The target is a putative gluconeogenesis factor from Clostridia.

Target sequence: MHADTFNPVNLKLYRDNPARGPRIVVIGGGTGLSTMLRGLKRYTQHICAVCTVADNGGSSGLLRKDLGILPPGDIRNCILALADTEPVMEKLMNHRFSEGSLNHQNFGNLFIAAMTEVCDGNFYEAVRKFSDVLAVTGKVLPVSLQDLNICAHLSDGRFIIGESAIGHEELPAGVRITDICMDPATATALPEVLEEIRQADLVVLGPGSLYTSIIPNLLFKEVREAIIQSAATTVYVCNIMTQPAETRGYNAQDHLRAILDACGKTSAQGLIDYCIVNNEPLEDSVLGVYKETHAETVFYDRDSIRQMGTKLIEANLVLIKNGKVRHDAAELAVQLMQLAHLAAAGKHQSASASPRLCMPEAW

Starting minibinder sequence: MNYELFYESIKELSKKLTKEEMDEIFKRLWDYRDEMGDEDADERRRFESMIRRLEAADQEWREENGLFSDDD

Predicted starting complex, target first:
């Protein structure tokens, strides 16, 4: 078994004093990211969530077209996950109007748009101030301030433009996404994202949709280079179920290969130190619901993953919510905190004679 | 919660919305106040005061700019 993962750190010390927790950068998007953030904040205040800016669906997409601002929806979800506010304020910020001129708009997205006006069009400052309103103690950053789209090439020759179109219809059997690119290809990452990665103890890729939430952030050369050069441990949190519009028929190795290809790498060595996969079996009743849309559990082969240059962590990560499979945020947070603690301890042990403290109090 | 930043953001939002749209925003703000429990009495009072300030500011701004959604 995994001897290092069976020497559990007493996480009570972090839970009792999250101000002294390790520095964790989480890169992704969507509800998977925000759910995991809720679990992590119990152990550390030093969380930086990095969100994709390629979301062009729903209320966020409408705001890009009508108001000319970057899509705020993933940022809103992450800020709410990290906020220390009353549950009813979260309900207000999540309210979707169902009639009138505001139909299909989200209150929180309108609020962020208005905050951008208060900041004279400075979306970065608007996100910071929105975090201040909701008493967020971590940080939420867009990966870029540039307006961009993602594009996908399919194995059957099709070319699809836009996040919404890529995740819209299930792929035909045997058809795969072969490449994801961004338009413009010259878009640059937010410098503060790079700085957070350099200072991190742990960098987490995912959870989230492989091609529309995780890989878009890695299309920035600066982000990939920051991850490779960082002393941080990097971990990929693999999906529990395939997503027919993106990863139909994928096992865990296929997910990893897609990430490596997007980064221009043939090996995970030096890029992804650990891969976390679900080892909890699912009941047939749950699997039956997913089978109707050609979704299935993500299988893995231990030797194949190791040959890709990363270490495997197996954990019971299933949570069933409203009939849907999600990562158990509490258990995932425990696994990530163990890795973050070991990474922080390792950095202090290898540091020169100058540092005397083992605790991250840099903020 | 930073009530002044919240206030300023809603105030700027009101300038981009019709009176009818802003009334729907105020309805949501009052619903939030109503959902606050007795254990949050100080916060409820501050939030209510902020809503009333916003309603007064919105009315004043629309009067100063001749924006009466009920003129017809």
């Amino acid at each position: 078994m995994h001897a290092d993962t069976f020497n559990p750190v007493n996480l009570k010390l972090y839970r009792d004093n999250p101000a002294r927790g390790p520095r964790i950068v989480v890169i992704g998007g969507g509800t998977g990211l925000s759910t995991m953030l809720r679990g992590l904040k119990r152990y550390t205040q030093h969380i930086c969530a990095v969100c994709t800016v390629a979301d062009n669906g729903g209320s966020s997409g409408l705001l890009r077209k009508d108001l000319g601002i970057l899509p705020p929806g993933d940022i809103r979800n992450c800020i709410l996950a990290l906020a220390d506010t009353e549950p009813v304020m979260e309900k207000l910020m999540n309210h979707r109007f169902s009639e009138g001129s505001l139909n299909h708009q989200n209150f929180g997205n309108l609020f962020i748009a208005a905050m951008t006006e208060v900041c004279d069009g400075n979306f970065y400052e608007a996100v910071r101030k929105f975090s201040d309103v909701l008493a967020v103690t971590g940080k939420v950053l867009p990966v870029s301030l540039q307006d961009l789209n993602i594009c996908a090439h399919l194995s059957d020759g099709r070319f699809i433009i836009g996040e919404s179109a890529i995740g819209h219809e299930e792929l035909p059997a045997g058809v795969r996404i072969t490449d994801i690119c961004m338009d413009p290809a010259t878009a640059t990452a937010l410098p503060e994202v790079l700085e957070e990665i350099r200072q991190a103890d742990l960098v987490v890729l995912g959870p989230g949709s492989l091609y529309t939430s995780i890989i878009p952030n890695l299309l920035f050369k600066e982000v990939r280079e920051a991850i490779i050069q960082s002393a941080a441990t990097t971990v990929y949190v693999c999906n529990i179920m395939t997503q027919p519009a993106e990863t139909r028929g994928y096992n865990a190795q296929d997910h990893l290969r897609a990430i490596l290809d997007a980064c221009g790498k043939t090996s995970a060595q030096g890029l992804i130190d650990y891969c976390i996969v679900n080892n909890e079996p699912l009941e047939d009743s749950v699997l039956g619901v997913y089978k109707e849309t050609h979704a299935e559990t993500v299988f893995y082969d231990r030797d194949s993953i190791r040959q890709m240059g990363t270490k495997l962590i197996e954990a019971n990560l299933v949570l069933i919510k409203n009939g849907k499979v999600r990562h158990d945020a509490a258990e995932l947070a425990v696994q990530l905190m163990q890795l973050a603690h070991l990474a922080a301890a390792g950095k202090h042990q290898s540091a020169s004679a100058s540092p005397r403290l083992c605790m991250p109090e840099a903020w | 919660m930073n009530y002044e930043l919240f206030y300023e953001s809603i105030k700027e939002l009101s300038k981009k919305l019709t009176k009818e749209e802003m009334d729907e925003i105020f309805k949501r703000l009052w619903d939030y106040r109503d959902e606050m429990g007795d254990e949050d009495a100080d916060e409820r009072r501050r939030f209510e005061s902020m809503i009333r300030r916003l309603e007064a500011a919105d009315q004043e701004w629309r009067e100063e700019n001749g924006l009466f959604s009920d003129d017809d």

All structures and binding outcomes described here are computed predictions, with no experimental measurement behind them.

After the mutation of binder Lys16 to Ala, the predicted affinity for the target is far lower. In the starting design, this lysine in helix 1 lies against the target's Glu117 and forms a salt bridge with it, whereas the variant cannot be placed reliably on the target. Alanine is short and nonpolar, so the likely cost is the loss of a polar partner for the glutamate. Lys16 is retained.

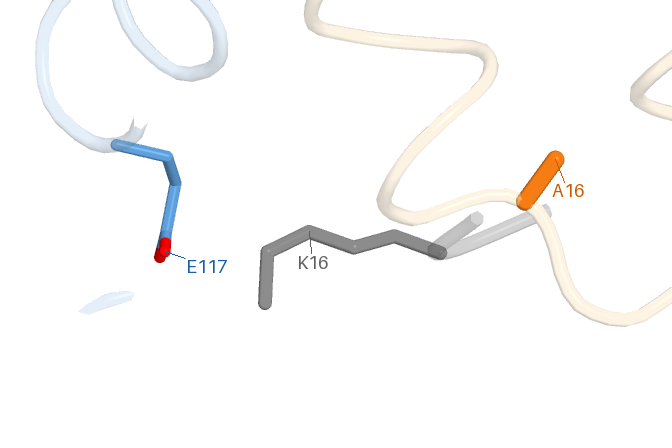
Binder Lys16 to Ala, laid onto the earlier pose beside target Glu117, with the old side chain gray, the new one orange and the target blue. The close-ups each come from a single predicted structure, whose polar contacts are dashed; only those that persist from model to model count as bonds in the text.

In terms of binding, the combination of Phe6 to Tyr, Ile25 to Leu and Asp40 to Asn is predicted to make the binder far inferior to the starting design. Beforehand, Phe6 in helix 1 touches target Met93, Phe111 and Val133, Ile25 in helix 2 touches target Phe97, Leu102 and Phe107, and the loop residue Asp40 sits near the like-charged target Glu86. No dependable binding arrangement emerges for the variant. An added hydroxyl or altered branching may disturb the hydrophobic fit, but the three effects cannot be separated, and none of the mutations is kept.

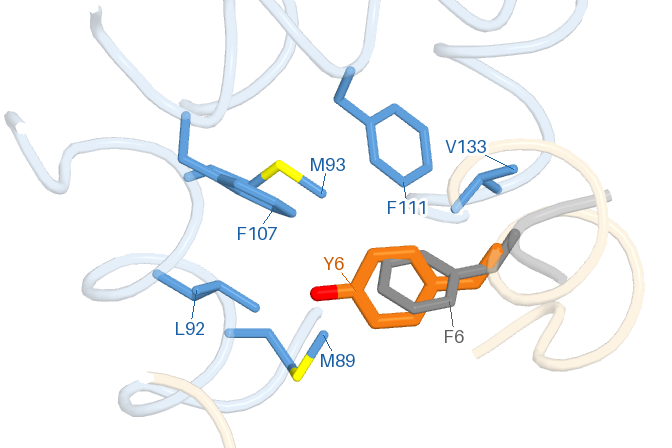
Binder Phe6 to Tyr among target Met89, Leu92, Met93, Phe107, Phe111 and Val133.

With Asn2 to Ser in place, the modelled binder appears to roughly match the starting design. Asn2, in the N-terminal loop, touches target Val133 and shares a backbone hydrogen bond with it. Serine holds no persistent contact, while binder Glu12 now meets the like-charged target Glu117. The asparagine's contacts therefore seem dispensable, but serine offers no advantage and is not adopted.

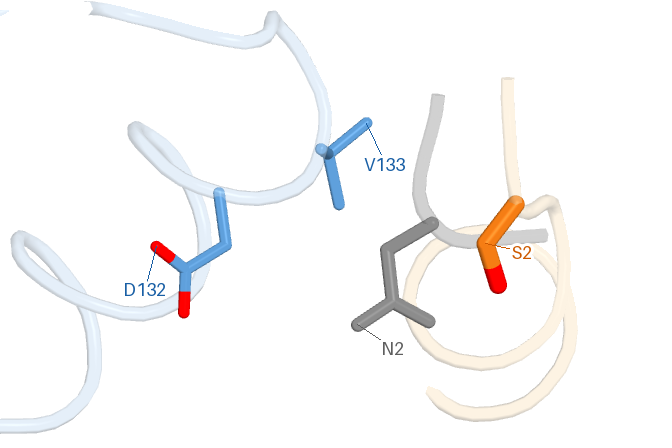
Binder Asn2 to Ser beside target Asp132 and Val133.

After Ser9 to Asp, the binder's computed affinity is far lower. Ser9 lies in helix 1 against target Phe111, and with aspartate there the complex has no reliable geometry. A carboxylate is costly to strip of water, and an aromatic neighbour probably offers little in return. The starting design remains the best design so far.

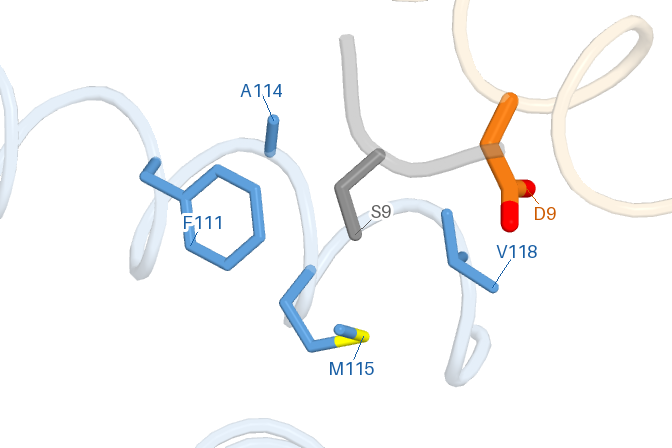
Binder Ser9 to Asp, laid onto the earlier pose, with target Phe111, Ala114, Met115 and Val118.

For binding the target, Leu29 to Phe is expected to make the binder superior to the starting design. From helix 2, leucine reaches only target Leu92, whereas phenylalanine reaches both Leu92 and Phe107. The larger ring plausibly fills this hydrophobic patch more completely. Elsewhere, binder Glu21 gains a salt bridge to target Arg64, and binder Glu24 and Tyr32 gain hydrogen bonds to target Ser101 and His95, respectively, although binder Leu5 and Ile25 lose some packing. Phe29 is carried forward.

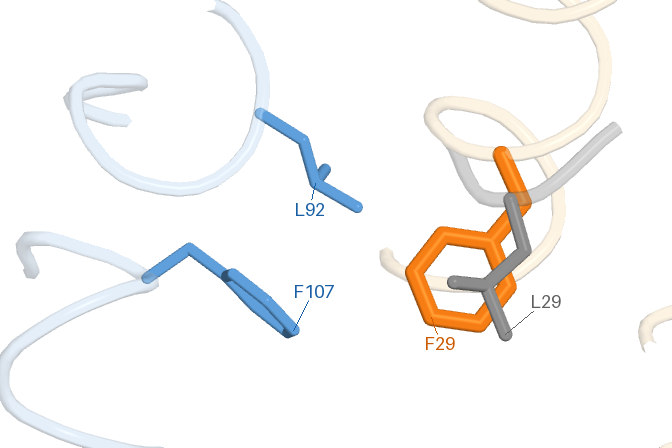
Binder Leu29 to Phe with target Leu92 and Phe107.

With Arg28 to Val added, the binder is predicted to outbind the best design so far. Both side chains rest against target His95 and Phe97 from helix 2. Nearby, binder Ile25 regains contact with target Phe97, while binder Tyr32 leaves target Val88. A compact, nonpolar residue may suit these rings better than a long, flexible cation, though the contacts alone do not settle the reason. Val28 is kept.

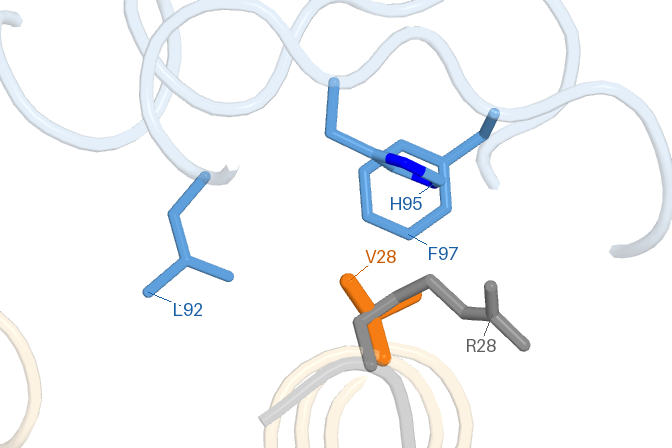
Binder Arg28 to Val with target Leu92, His95 and Phe97.

After Asn2 to Met, Leu5 to Met and Glu12 to Trp together, the predicted affinity is far lower. The binder shifts on the target, and each mutated position changes partners. Residue 2 moves from target Val133 to Leu63 and Leu67, residue 5 from target Asp132 and Val133 to Leu102 and Gln105, and residue 12 from target Val118 to His95 and Phe97. Binder Met1, Phe6 and Ile10 also lose hydrophobic contacts. The new nonpolar side chains may encourage a different, poorer arrangement, but none can be blamed individually, and the variant is set aside.

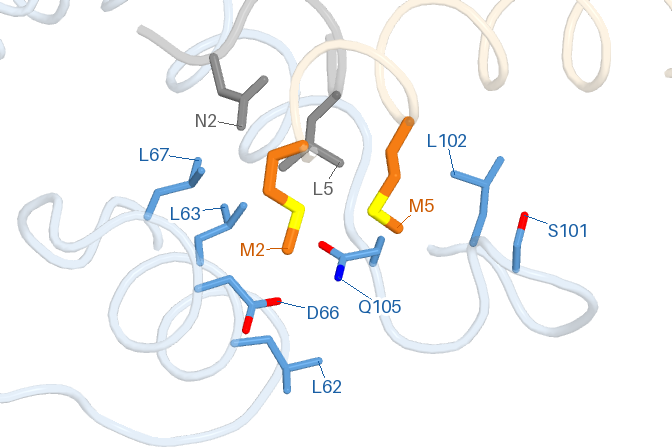
Binder Leu5 to Met and Asn2 to Met, with the old binder laid onto the new pose, near target Leu63, Leu67, Leu102 and Gln105.

In terms of predicted binding, Leu13 to Ile makes the binder superior to the best design so far. Leucine at this helix 1 position touches only target Ala114, while isoleucine also engages target Phe111 and Met115. Because the two residues are isomers, the gain probably reflects shape, with a branch nearer the backbone fitting the target helix more closely. Binder Lys16 picks up target Val118, although binder Ile10 loses target Phe107 and binder Glu35 loses its salt bridge to target Lys91. Ile13 is carried forward.

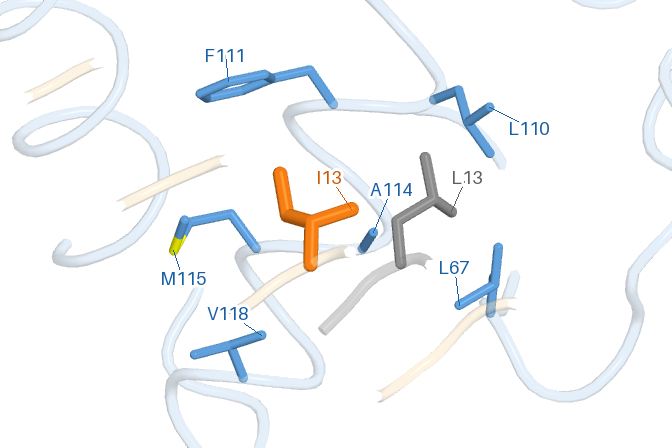
Binder Leu13 to Ile among target Leu110, Phe111, Ala114 and Met115.

With Met1 to Val in place, the modelled binder appears about equal to the best design so far. The terminal methionine touches target Thr85 and Met89 and forms a backbone hydrogen bond with target Asp84. Valine stays against Met89 and makes a backbone hydrogen bond to target Glu86 instead. One set of contacts seems to substitute for the other, and Met1 stays.

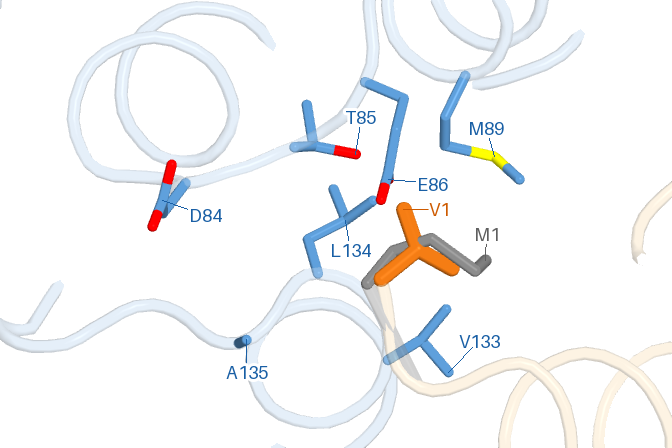
Binder Met1 to Val near target Asp84, Thr85, Glu86 and Met89.

After Lys16 to His, the binder's expected affinity is about the same. At this stage the lysine lies against target Glu117 and Val118 and makes a backbone hydrogen bond to target Arg64. Histidine retains only Glu117, to which it hydrogen bonds. Taken with the alanine variant, albeit on an earlier design, this suggests that reaching the glutamate with a polar group matters more than a full positive charge. Lys16 remains.

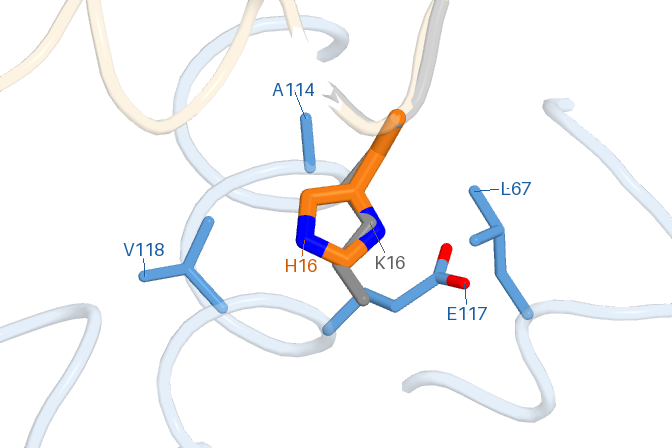
Binder Lys16 to His with target Leu67, Ala114, Glu117 and Val118.

As a partner for the target, the Leu17 to Pro variant is predicted to be far inferior to the best design so far. Leu17, in the loop after helix 1, only grazes target Arg64 and Leu67, and proline makes no lasting contact. The larger change is at neighbouring binder Lys16, which loses target Arg64, Glu117 and Val118. Proline restricts the backbone and lacks an amide hydrogen, so it may distort the turn that positions this lysine. The mutation is discarded.

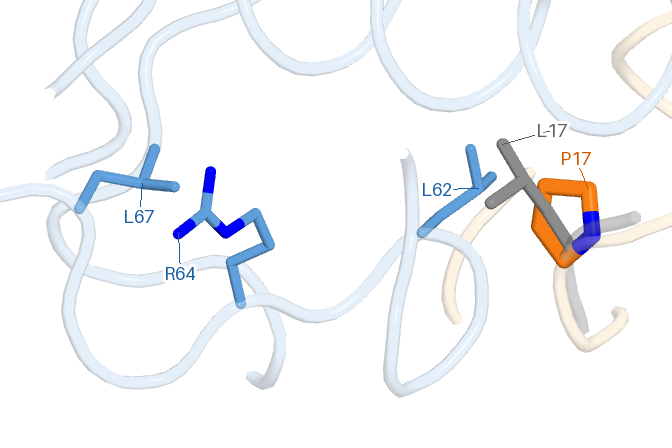
Binder Leu17 to Pro near target Leu62, Arg64 and Leu67.

With Glu21 to Gln, Tyr32 to Asn and Glu43 to Lys in place, the modelled binder appears to underperform the best design so far by a wide margin. In helix 2, Gln21 touches target Phe97 and Leu102 but lacks the salt bridge to target Arg64. Asn32 hydrogen bonds to target Lys91 but gives up the tyrosine's contacts with target Leu92 and His95. In helix 3, Lys43 removes a like-charge pairing with target Glu86, yet scarcely reaches it. The losses presumably outweigh new polar contacts from binder Tyr3 and Glu35, though no single cause is isolated. All three mutations are dropped.

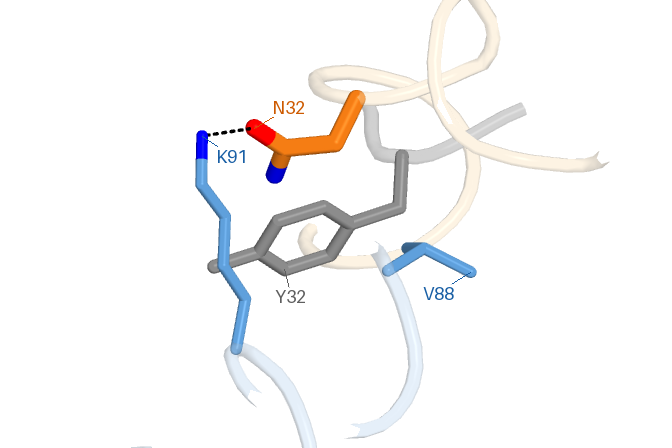
Binder Tyr32 to Asn, with the old binder laid onto the new pose, beside target Val88 and Lys91.

After Glu20 to Arg, Asp40 to Tyr and Gln59 to Arg, the binder's computed affinity is higher. Arg20 in helix 2 settles against target Ser101, which the glutamate only brushes. Tyr40 reaches from its loop to target Glu86 and Pro87, where aspartate has no stable contact. Position 59 in helix 3 has no steady partner either way. Binder Tyr3 also gains a hydrogen bond to target Glu86, and binder Phe6 reaches target Phe107. Replacing an acid with a ring near Glu86 may help, but the credit belongs to the set, which is carried forward whole.

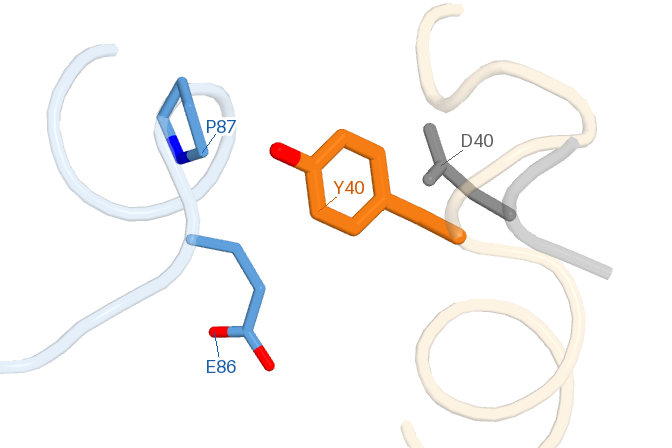
Binder Asp40 to Tyr with target Glu86 and Pro87.

In binding terms, Ser9 to Phe, Glu21 to Met and Tyr32 to Trp are together expected to leave the binder far inferior to the best design so far. Phe9 extends beyond target Phe111 to Met115, Lys129 and Val133. Met21 keeps target Leu102 but forfeits the salt bridge to Arg64, and Trp32 keeps the hydrogen bond to target His95 but loses Val88. Polar links from binder Tyr3 to target Glu86 and binder Glu35 to target Lys91 also disappear. Added hydrophobic bulk seemingly fails to replace these interactions, although the individual effects are unresolved. The variant is not kept.

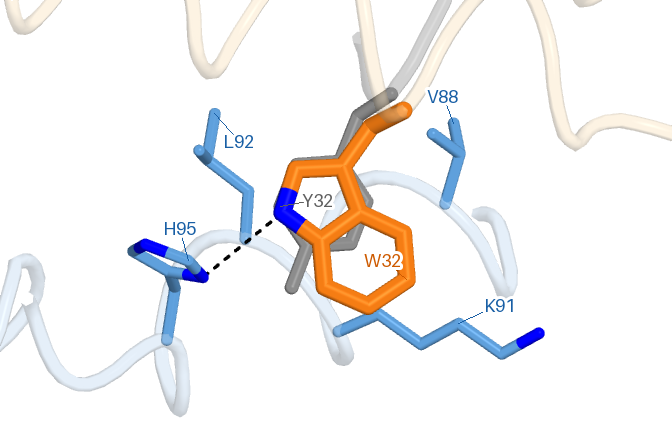
Binder Tyr32 to Trp with target Val88, Lys91, Leu92 and His95.

With Ile25 to Asp in place, the binder is predicted to fall far short of the best design so far. Ile25 nestles among target Phe97, Leu102 and Phe107, and the variant yields no trustworthy placement. Aspartate probably both removes hydrophobic packing and brings a charge into a nonpolar cluster. Ile25 is retained.

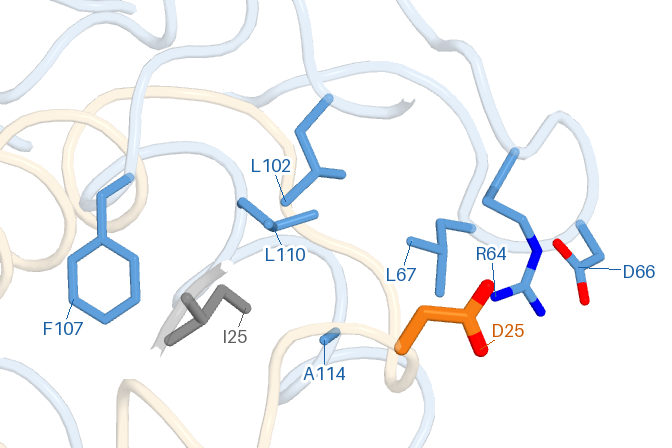
Binder Ile25 to Asp, laid onto the earlier pose, near target Leu67, Leu102, Phe107 and Leu110.

The best design overall combines Leu13 to Ile, Glu20 to Arg, Arg28 to Val, Leu29 to Phe, Asp40 to Tyr and Gln59 to Arg. Its interface is modelled with confidence, and it is predicted to bind far better than the starting design.

Final sequence: MNYELFYESIKEISKKLTKREMDEIFKVFWDYRDEMGDEYADERRRFESMIRRLEAADREWREENGLFSDDD

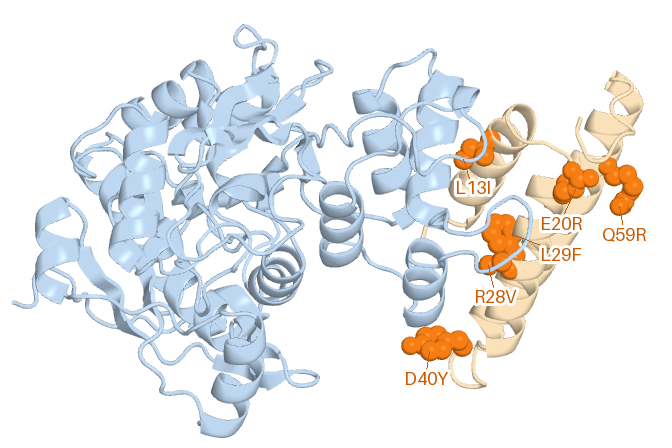
The final complex, with the target pale blue, the binder pale orange and the side chains that differ from the start as orange spheres.

The predictions favor a binder whose first two helices cover the target's hydrophobic surface around Phe107 and Phe111 with closely fitting nonpolar side chains. Binder Phe6, Ile10, Ile13, Ile25, Val28 and Phe29 form this core. Single mutations support the branched residues at 13, 25 and 28 and the aromatic ring at 29, while position 9 fares best with a small, uncharged serine.

Around the core, the favored design has a polar side chain at binder position 16, lysine or histidine, that reaches target Glu117. It also pairs binder Glu21 with target Arg64, binder Tyr32 with target His95, and binder Tyr40 with target Glu86 and Pro87, although the evidence for these comes only from combined mutations. Binder positions 1 and 2 tolerate modest changes. The predictions argue against acids at binder positions 9 and 25, alanine at 16, proline at 17, and sets of bulky hydrophobic mutations that displace the binder or sacrifice its polar contacts.